Interviewer: Which surface does the binder cover?

Designer: On the bacterial small ribosomal subunit protein bS16, it covers the alanine-rich final helix, neighbouring strands and a loop. All the structures and binding outcomes here are computational predictions, not measurements.

Interviewer: The target is MAVSIRMRREGTTNRPYYRIVVADKQSPRDGKFIEQVGTYDPTKKTNVSTLKVDRVEFWIKNGAQPSETVASLLKKTKKAAAAAA

The starting binder is PTAPERYIEENLAEDERLGIMVAFILYHSLLEALRRHAAGDPDYAMSDAQVANKRLIAEALERYIDRWLAENQ

Predicted structure:
Amino acid sequence: MAVSIRMRREGTTNRPYYRIVVADKQSPRDGKFIEQVGTYDPTKKTNVSTLKVDRVEFWIKNGAQPSETVASLLKKTKKAAAAAA
Amino acid sequence: PTAPERYIEENLAEDERLGIMVAFILYHSLLEALRRHAAGDPDYAMSDAQVANKRLIAEALERYIDRWLAENQ
């Protein structure tokens, strides 16, 4: 089973938001998923974006293929966190 | 200590959507670390220099986030 980590669009036309999910690569992009590892809701005023870095890294270590956006998010989050240490 | 505006430019500014996502993730992480440290949590013990640096970066992230929120209401 091939597993991916990708953004899943949720909500309505007037209030879209996204979950970052681990899912079977053959599943529809906005279908069922195995685990939620983040969110992106640009309509909020706090907690607009979250990411469970440890869960994302666990899945990648176990063969999950992150989308280009998820891979970039993880890389930049880790770089920025190291620069703030 | 890191210059706050240089930190934002070097780590966040290249891609606005990606940058704001990272900014929110880090801002809340830094605030939590600072809160736990102030409460005496031994898992979050930090030197004064580490505290000062995290505070400066958190303030820069807050300004970046506030600007983004004002533009995207």

What does F24V do in the binder's second helix?

Designer: It ranks lower. F24 lies against target T46, N47 and V48, while the smaller valine reaches only S49, probably covering the loop less well. Binder R17, M21 and V22 also lose contacts, and a new salt bridge from binder E62 to target K45 evidently does not compensate. The starting binder remains the parent.

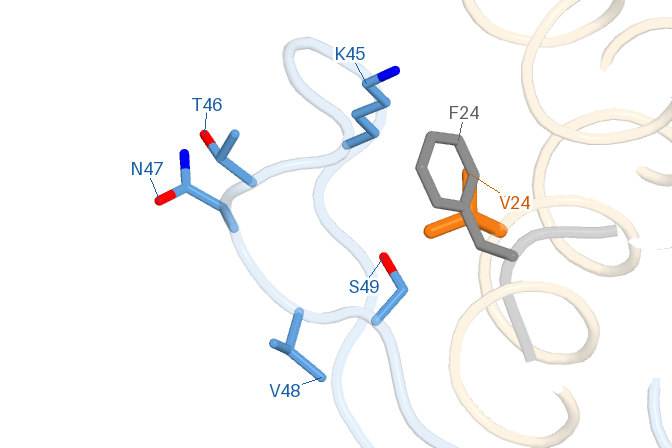
F24V near target K45 to S49, with the old side chain gray, the new one orange and target residues blue. The close-ups each come from a single predicted structure, whose polar contacts are dashed; the description keeps to bonds found in a majority of the models.

Interviewer: And L18V with F24S, in the same helix?

Designer: This candidate ranks higher and becomes the parent. Serine hydrogen-bonds to the backbone of target V48 and S49, something phenylalanine's ring cannot do. V18 keeps target L73 but lets go of S72 and K76, and binder E14 loses its salt bridge with K76. The new hydrogen bonds may outweigh those losses, though neither change is isolated.

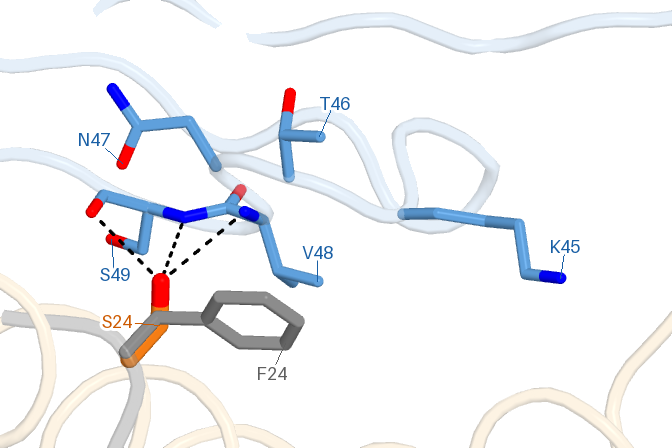
F24S beside target N47, V48 and S49.

Interviewer: What about R17K, also in the second helix?

Designer: It is inferior by the score. Lysine keeps arginine's charge and its contact with target Y40, and adds target M7, so the contacts don't explain the drop.

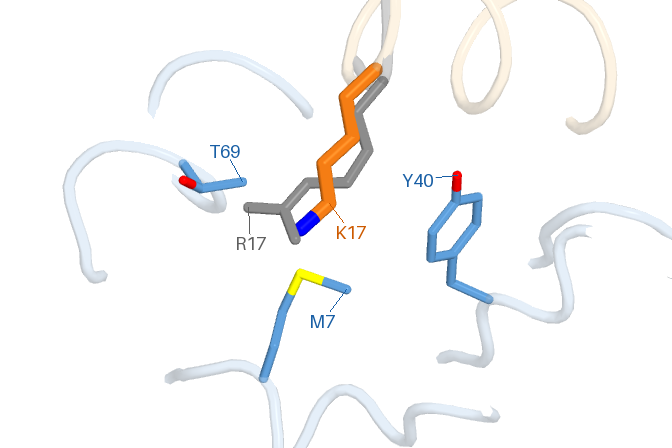
R17K near target M7, Y40 and T69.

Interviewer: Y7E in the first helix, with N53L in the third?

Designer: The pair ranks far lower, with no reliable placement on the target. In the parent, Y7 has no lasting contact and N53 only grazes target A84, so lost contacts explain little.

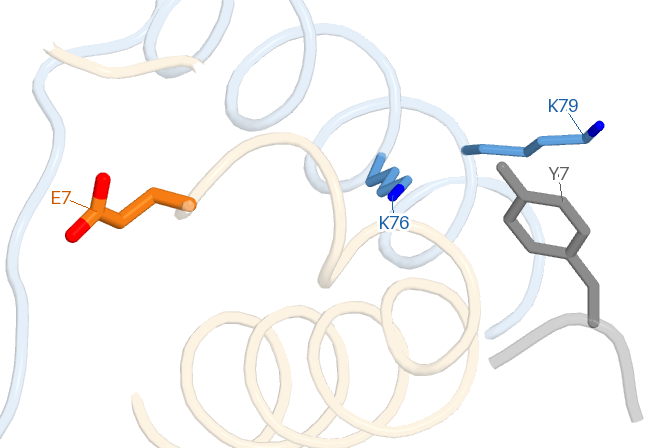
Y7E overlaid on the parent's pose, near target K76 and K79.

Interviewer: How does K54Y fare in the third helix?

Designer: It is expected to be a much weaker binder, and the model cannot place it with confidence. K54 hydrogen-bonds to the backbone of target A84, at the end of the final helix. A rigid ring may be a poor substitute for flexible, charged lysine there.

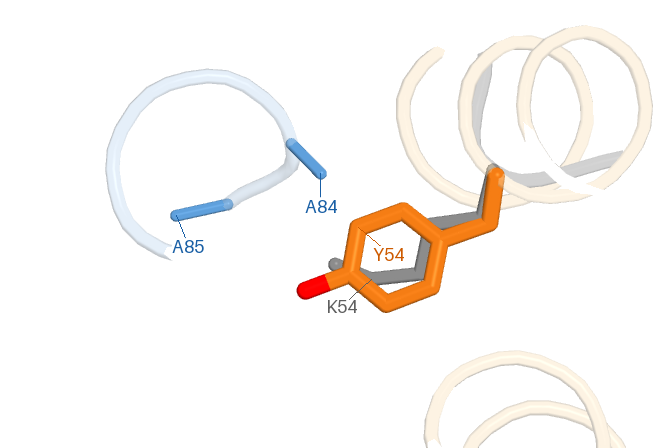
K54Y overlaid on the parent's pose, near target A84 and A85.

Interviewer: V18E together with S24V?

Designer: The modelled interface deteriorates sharply, leaving the pose uncertain. Glutamate puts a charge where valine touches the nonpolar target L73, and V24 lacks the hydroxyl suited to the backbone of target V48 and S49. Either could be responsible.

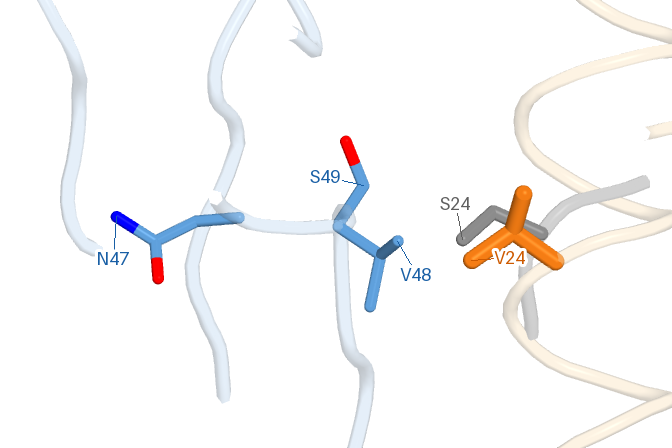
S24V beside target N47, V48 and S49.

Interviewer: And V18W?

Designer: It ranks lower. Valine touches only target L73, and tryptophan spreads to T69, S72 and K76 as well, but binder R17 loses target Y40. The bulk may disturb neighbouring packing, so a wider footprint is not necessarily a better fit.

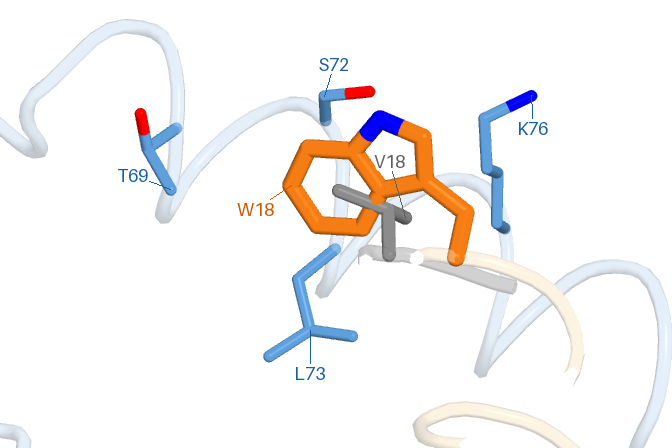
V18W against target T69, S72, L73 and K76.

Interviewer: What happens with Y7M?

Designer: It is superior by the score and is carried forward. Where tyrosine has no stable partner, methionine rests on target A83, and binder E14 regains a salt bridge with target K76. A flexible nonpolar chain plausibly suits this alanine surface.

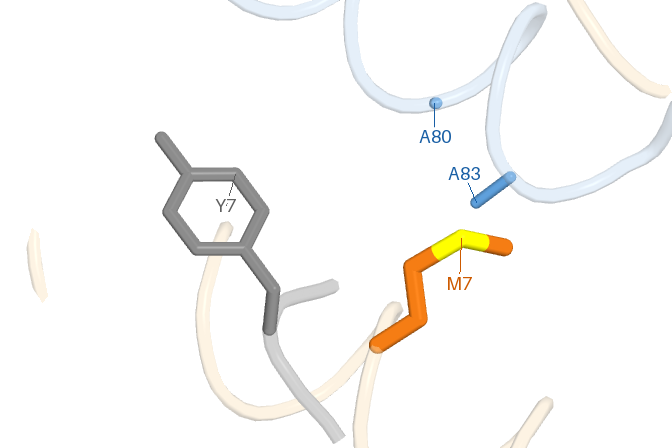
Y7M near target A80 and A83, with the old binder overlaid on the new pose.

Interviewer: S24A with L26E, both in the second helix?

Designer: They are predicted to destabilize the complex greatly, and no dependable pose emerges. Alanine removes the hydroxyl beside target V48 and S49, while glutamate brings charge to leucine's nonpolar patch on target A80, A81 and A84. Burying a charge without a partner is generally costly, but the two effects can't be separated.

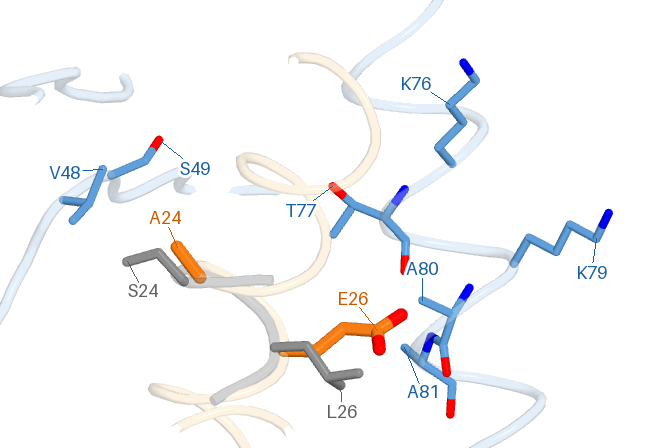
S24A and L26E overlaid on the parent's pose, near target V48, S49, A80 and A81.

Interviewer: I57W, in the third helix?

Designer: The modelled interface improves, making this the parent. Isoleucine touches just target A84; tryptophan covers A80, A83 and A84 and hydrogen-bonds to the A83 backbone. Binder L30 now reaches A84 too, while L26 slips off it. Alanine's small side chains probably leave room for a broad ring.

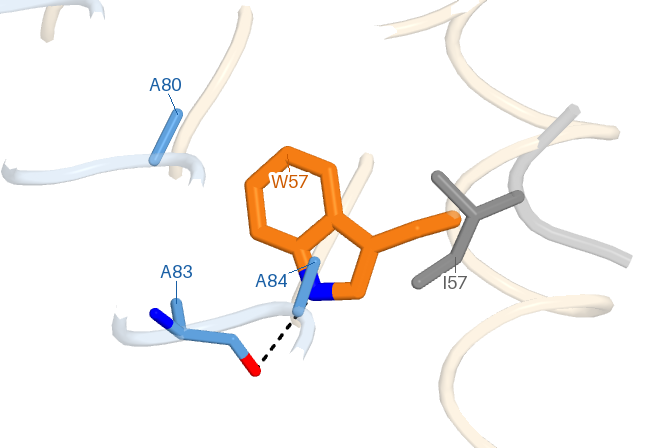
I57W against target A80, A83 and A84.

Interviewer: N11E in the first helix, with L69F in the third?

Designer: This candidate is expected to be a stronger binder and takes over as parent. N11 hydrogen-bonds to target K79, whereas the negatively charged glutamate forms salt bridges with K76 and K79. At the binder's far end, phenylalanine extends leucine's contact with target K45 to P42, T43 and V48. Either change could contribute.

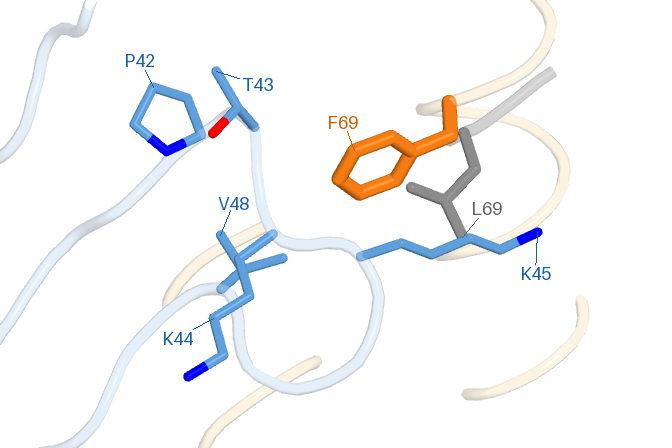
L69F beside target P42, T43, K45 and V48.

Interviewer: What about I20T, in the binder's second helix?

Designer: It ranks about level, so the parent stays. Both side chains touch target V48, which apparently tolerates a smaller, more polar neighbour. Threonine is branched like isoleucine and keeps a methyl group, which may be enough.

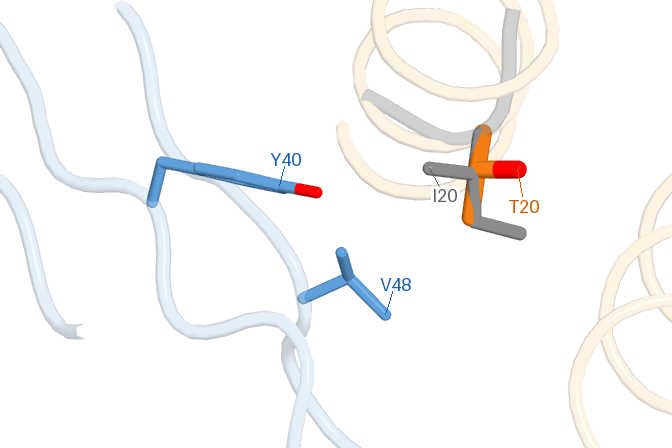
Binder I20T near target Y40 and V48.

Interviewer: M21Q in the second helix, with F69E?

Designer: The candidate is far inferior by the score. Methionine lies against target Y40, S49 and L73; glutamine keeps Y40 and hydrogen-bonds to S49 but loses L73. Of phenylalanine's contacts along the target loop, glutamate retains only K45. Both give up nonpolar packing, a likely shared cost.

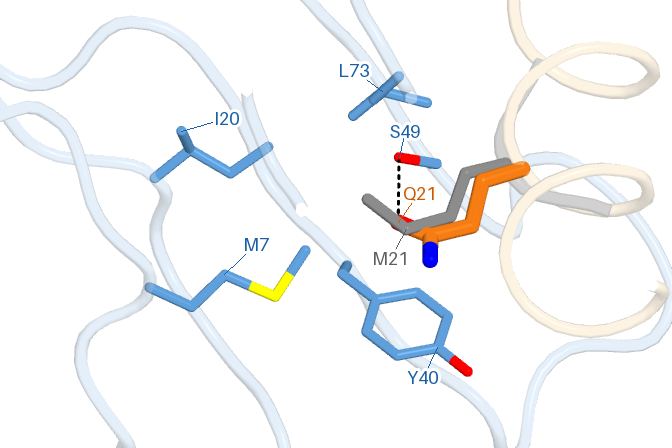
M21Q near target Y40, S49 and L73.

Interviewer: And E11L?

Designer: The ranking is essentially unchanged, and E11 stays. Leucine trades the salt bridges for packing against target K76, K79 and A80, keeping the backbone hydrogen bond to K76. Lysine has a long hydrocarbon stem as well as a charged tip, which may be why either kind of partner serves.

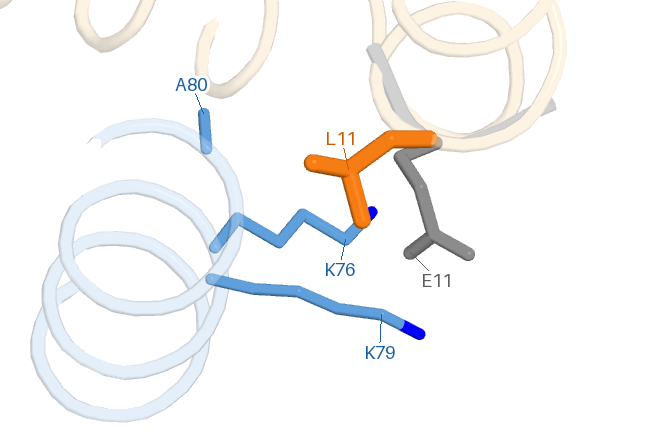
E11L beside target K76, K79 and A80.

Interviewer: What does F69Q do?

Designer: It is predicted to destabilize the complex. Glutamine only brushes target P42, T43 and K44, losing the ring's hold on K45 and V48. Binder R17, I20 and M21 also shed contacts. That suggests this loop prefers a large nonpolar partner.

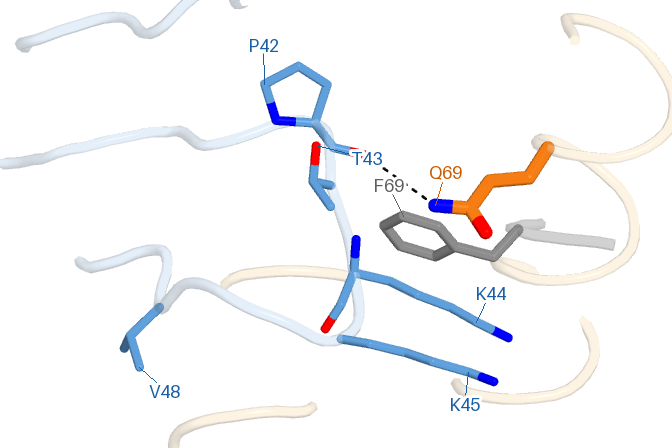
F69Q beside target P42 to K45 and V48.

Interviewer: L30A, in the second helix?

Designer: It ranks much lower. Leucine reaches target A84, but alanine makes no lasting contact, and binder M7 and K54 also lose contacts with that helix. L30 may support the whole patch, beyond the one residue it touches.

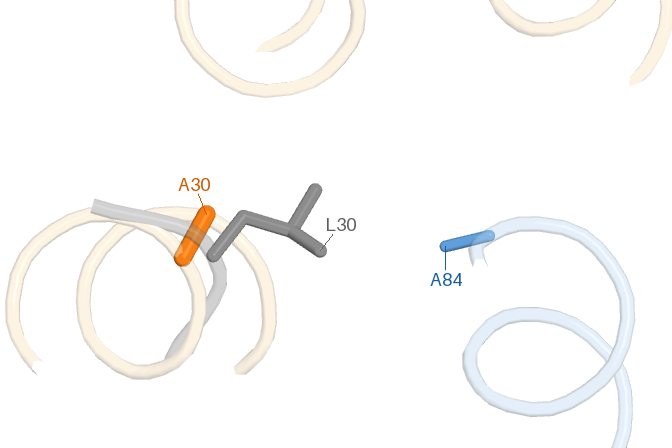
L30A near target A84.

Interviewer: And N53L alone?

Designer: The score hardly moves, so the parent is kept. Asparagine's hydrogen bonds to the backbone of target A83 and A85 give way to packing on A84. This tolerance points to Y7E as the likelier cause of the drop in the earlier pair, although that parent differs.

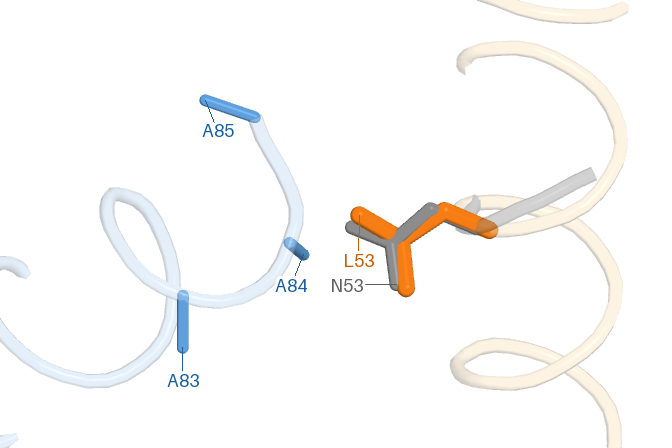
N53L beside target A83, A84 and A85.

Interviewer: L30V with W57P?

Designer: The modelled interface deteriorates greatly. Neither new residue holds the target, so leucine's packing on target A84 and tryptophan's on A80, A83 and A84 disappear. Proline, which lacks the backbone hydrogen that helices rely on, may also distort the binder's third helix.

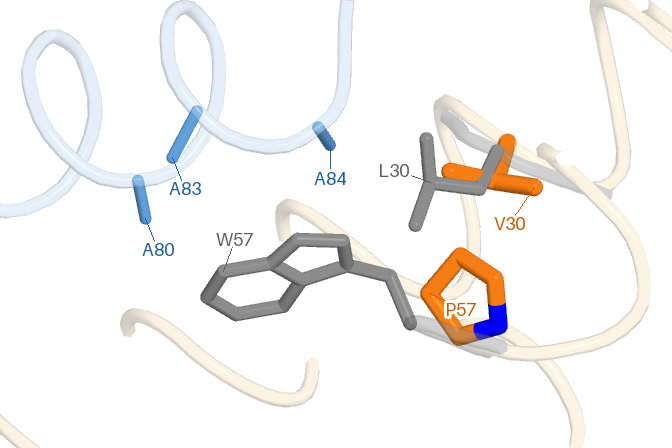
W57P and L30V near target A80, A83 and A84.

Interviewer: Which candidate is best overall?

Designer: The one carrying Y7M, N11E, L18V, F24S, I57W and L69F. It ranks far above the start, with a confidently predicted interface. Its sequence is PTAPERMIEEELAEDERVGIMVASILYHSLLEALRRHAAGDPDYAMSDAQVANKRLWAEALERYIDRWFAENQ

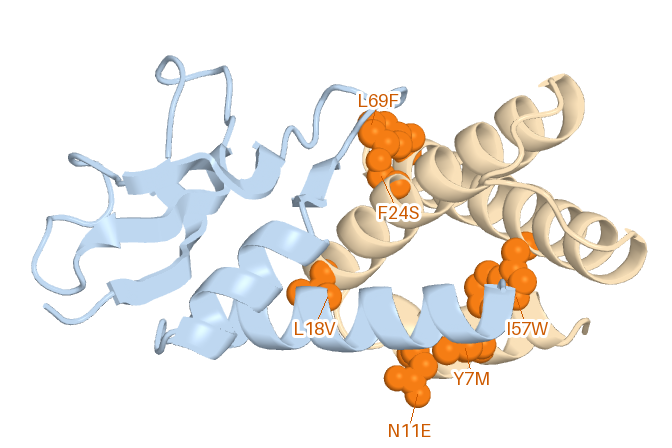
The final complex, with the target pale blue, the binder pale orange and changed side chains as orange spheres.

Interviewer: What does this target want from a binder?

Designer: The predictions favor nonpolar cover for the target's alanine-rich helix, from binder M7, L26, L30 and W57, with K54 bonding to its backbone. They favor an aromatic at binder position 69 against the target loop, and binder R17 and M21 against target Y40. Compact V18 and hydrogen-bonding S24 belong to the preferred design, though they arrive together. Binder positions 11, 20 and 53 tolerate the polar and nonpolar options tried.

The predictions argue against shortening L30, bulky rings at 18 or 54, lysine at 17, valine at 24 and polar residues at 69. From paired changes only, they also discourage glutamate at 7, 18 or 26, glutamine at 21 and proline at 57.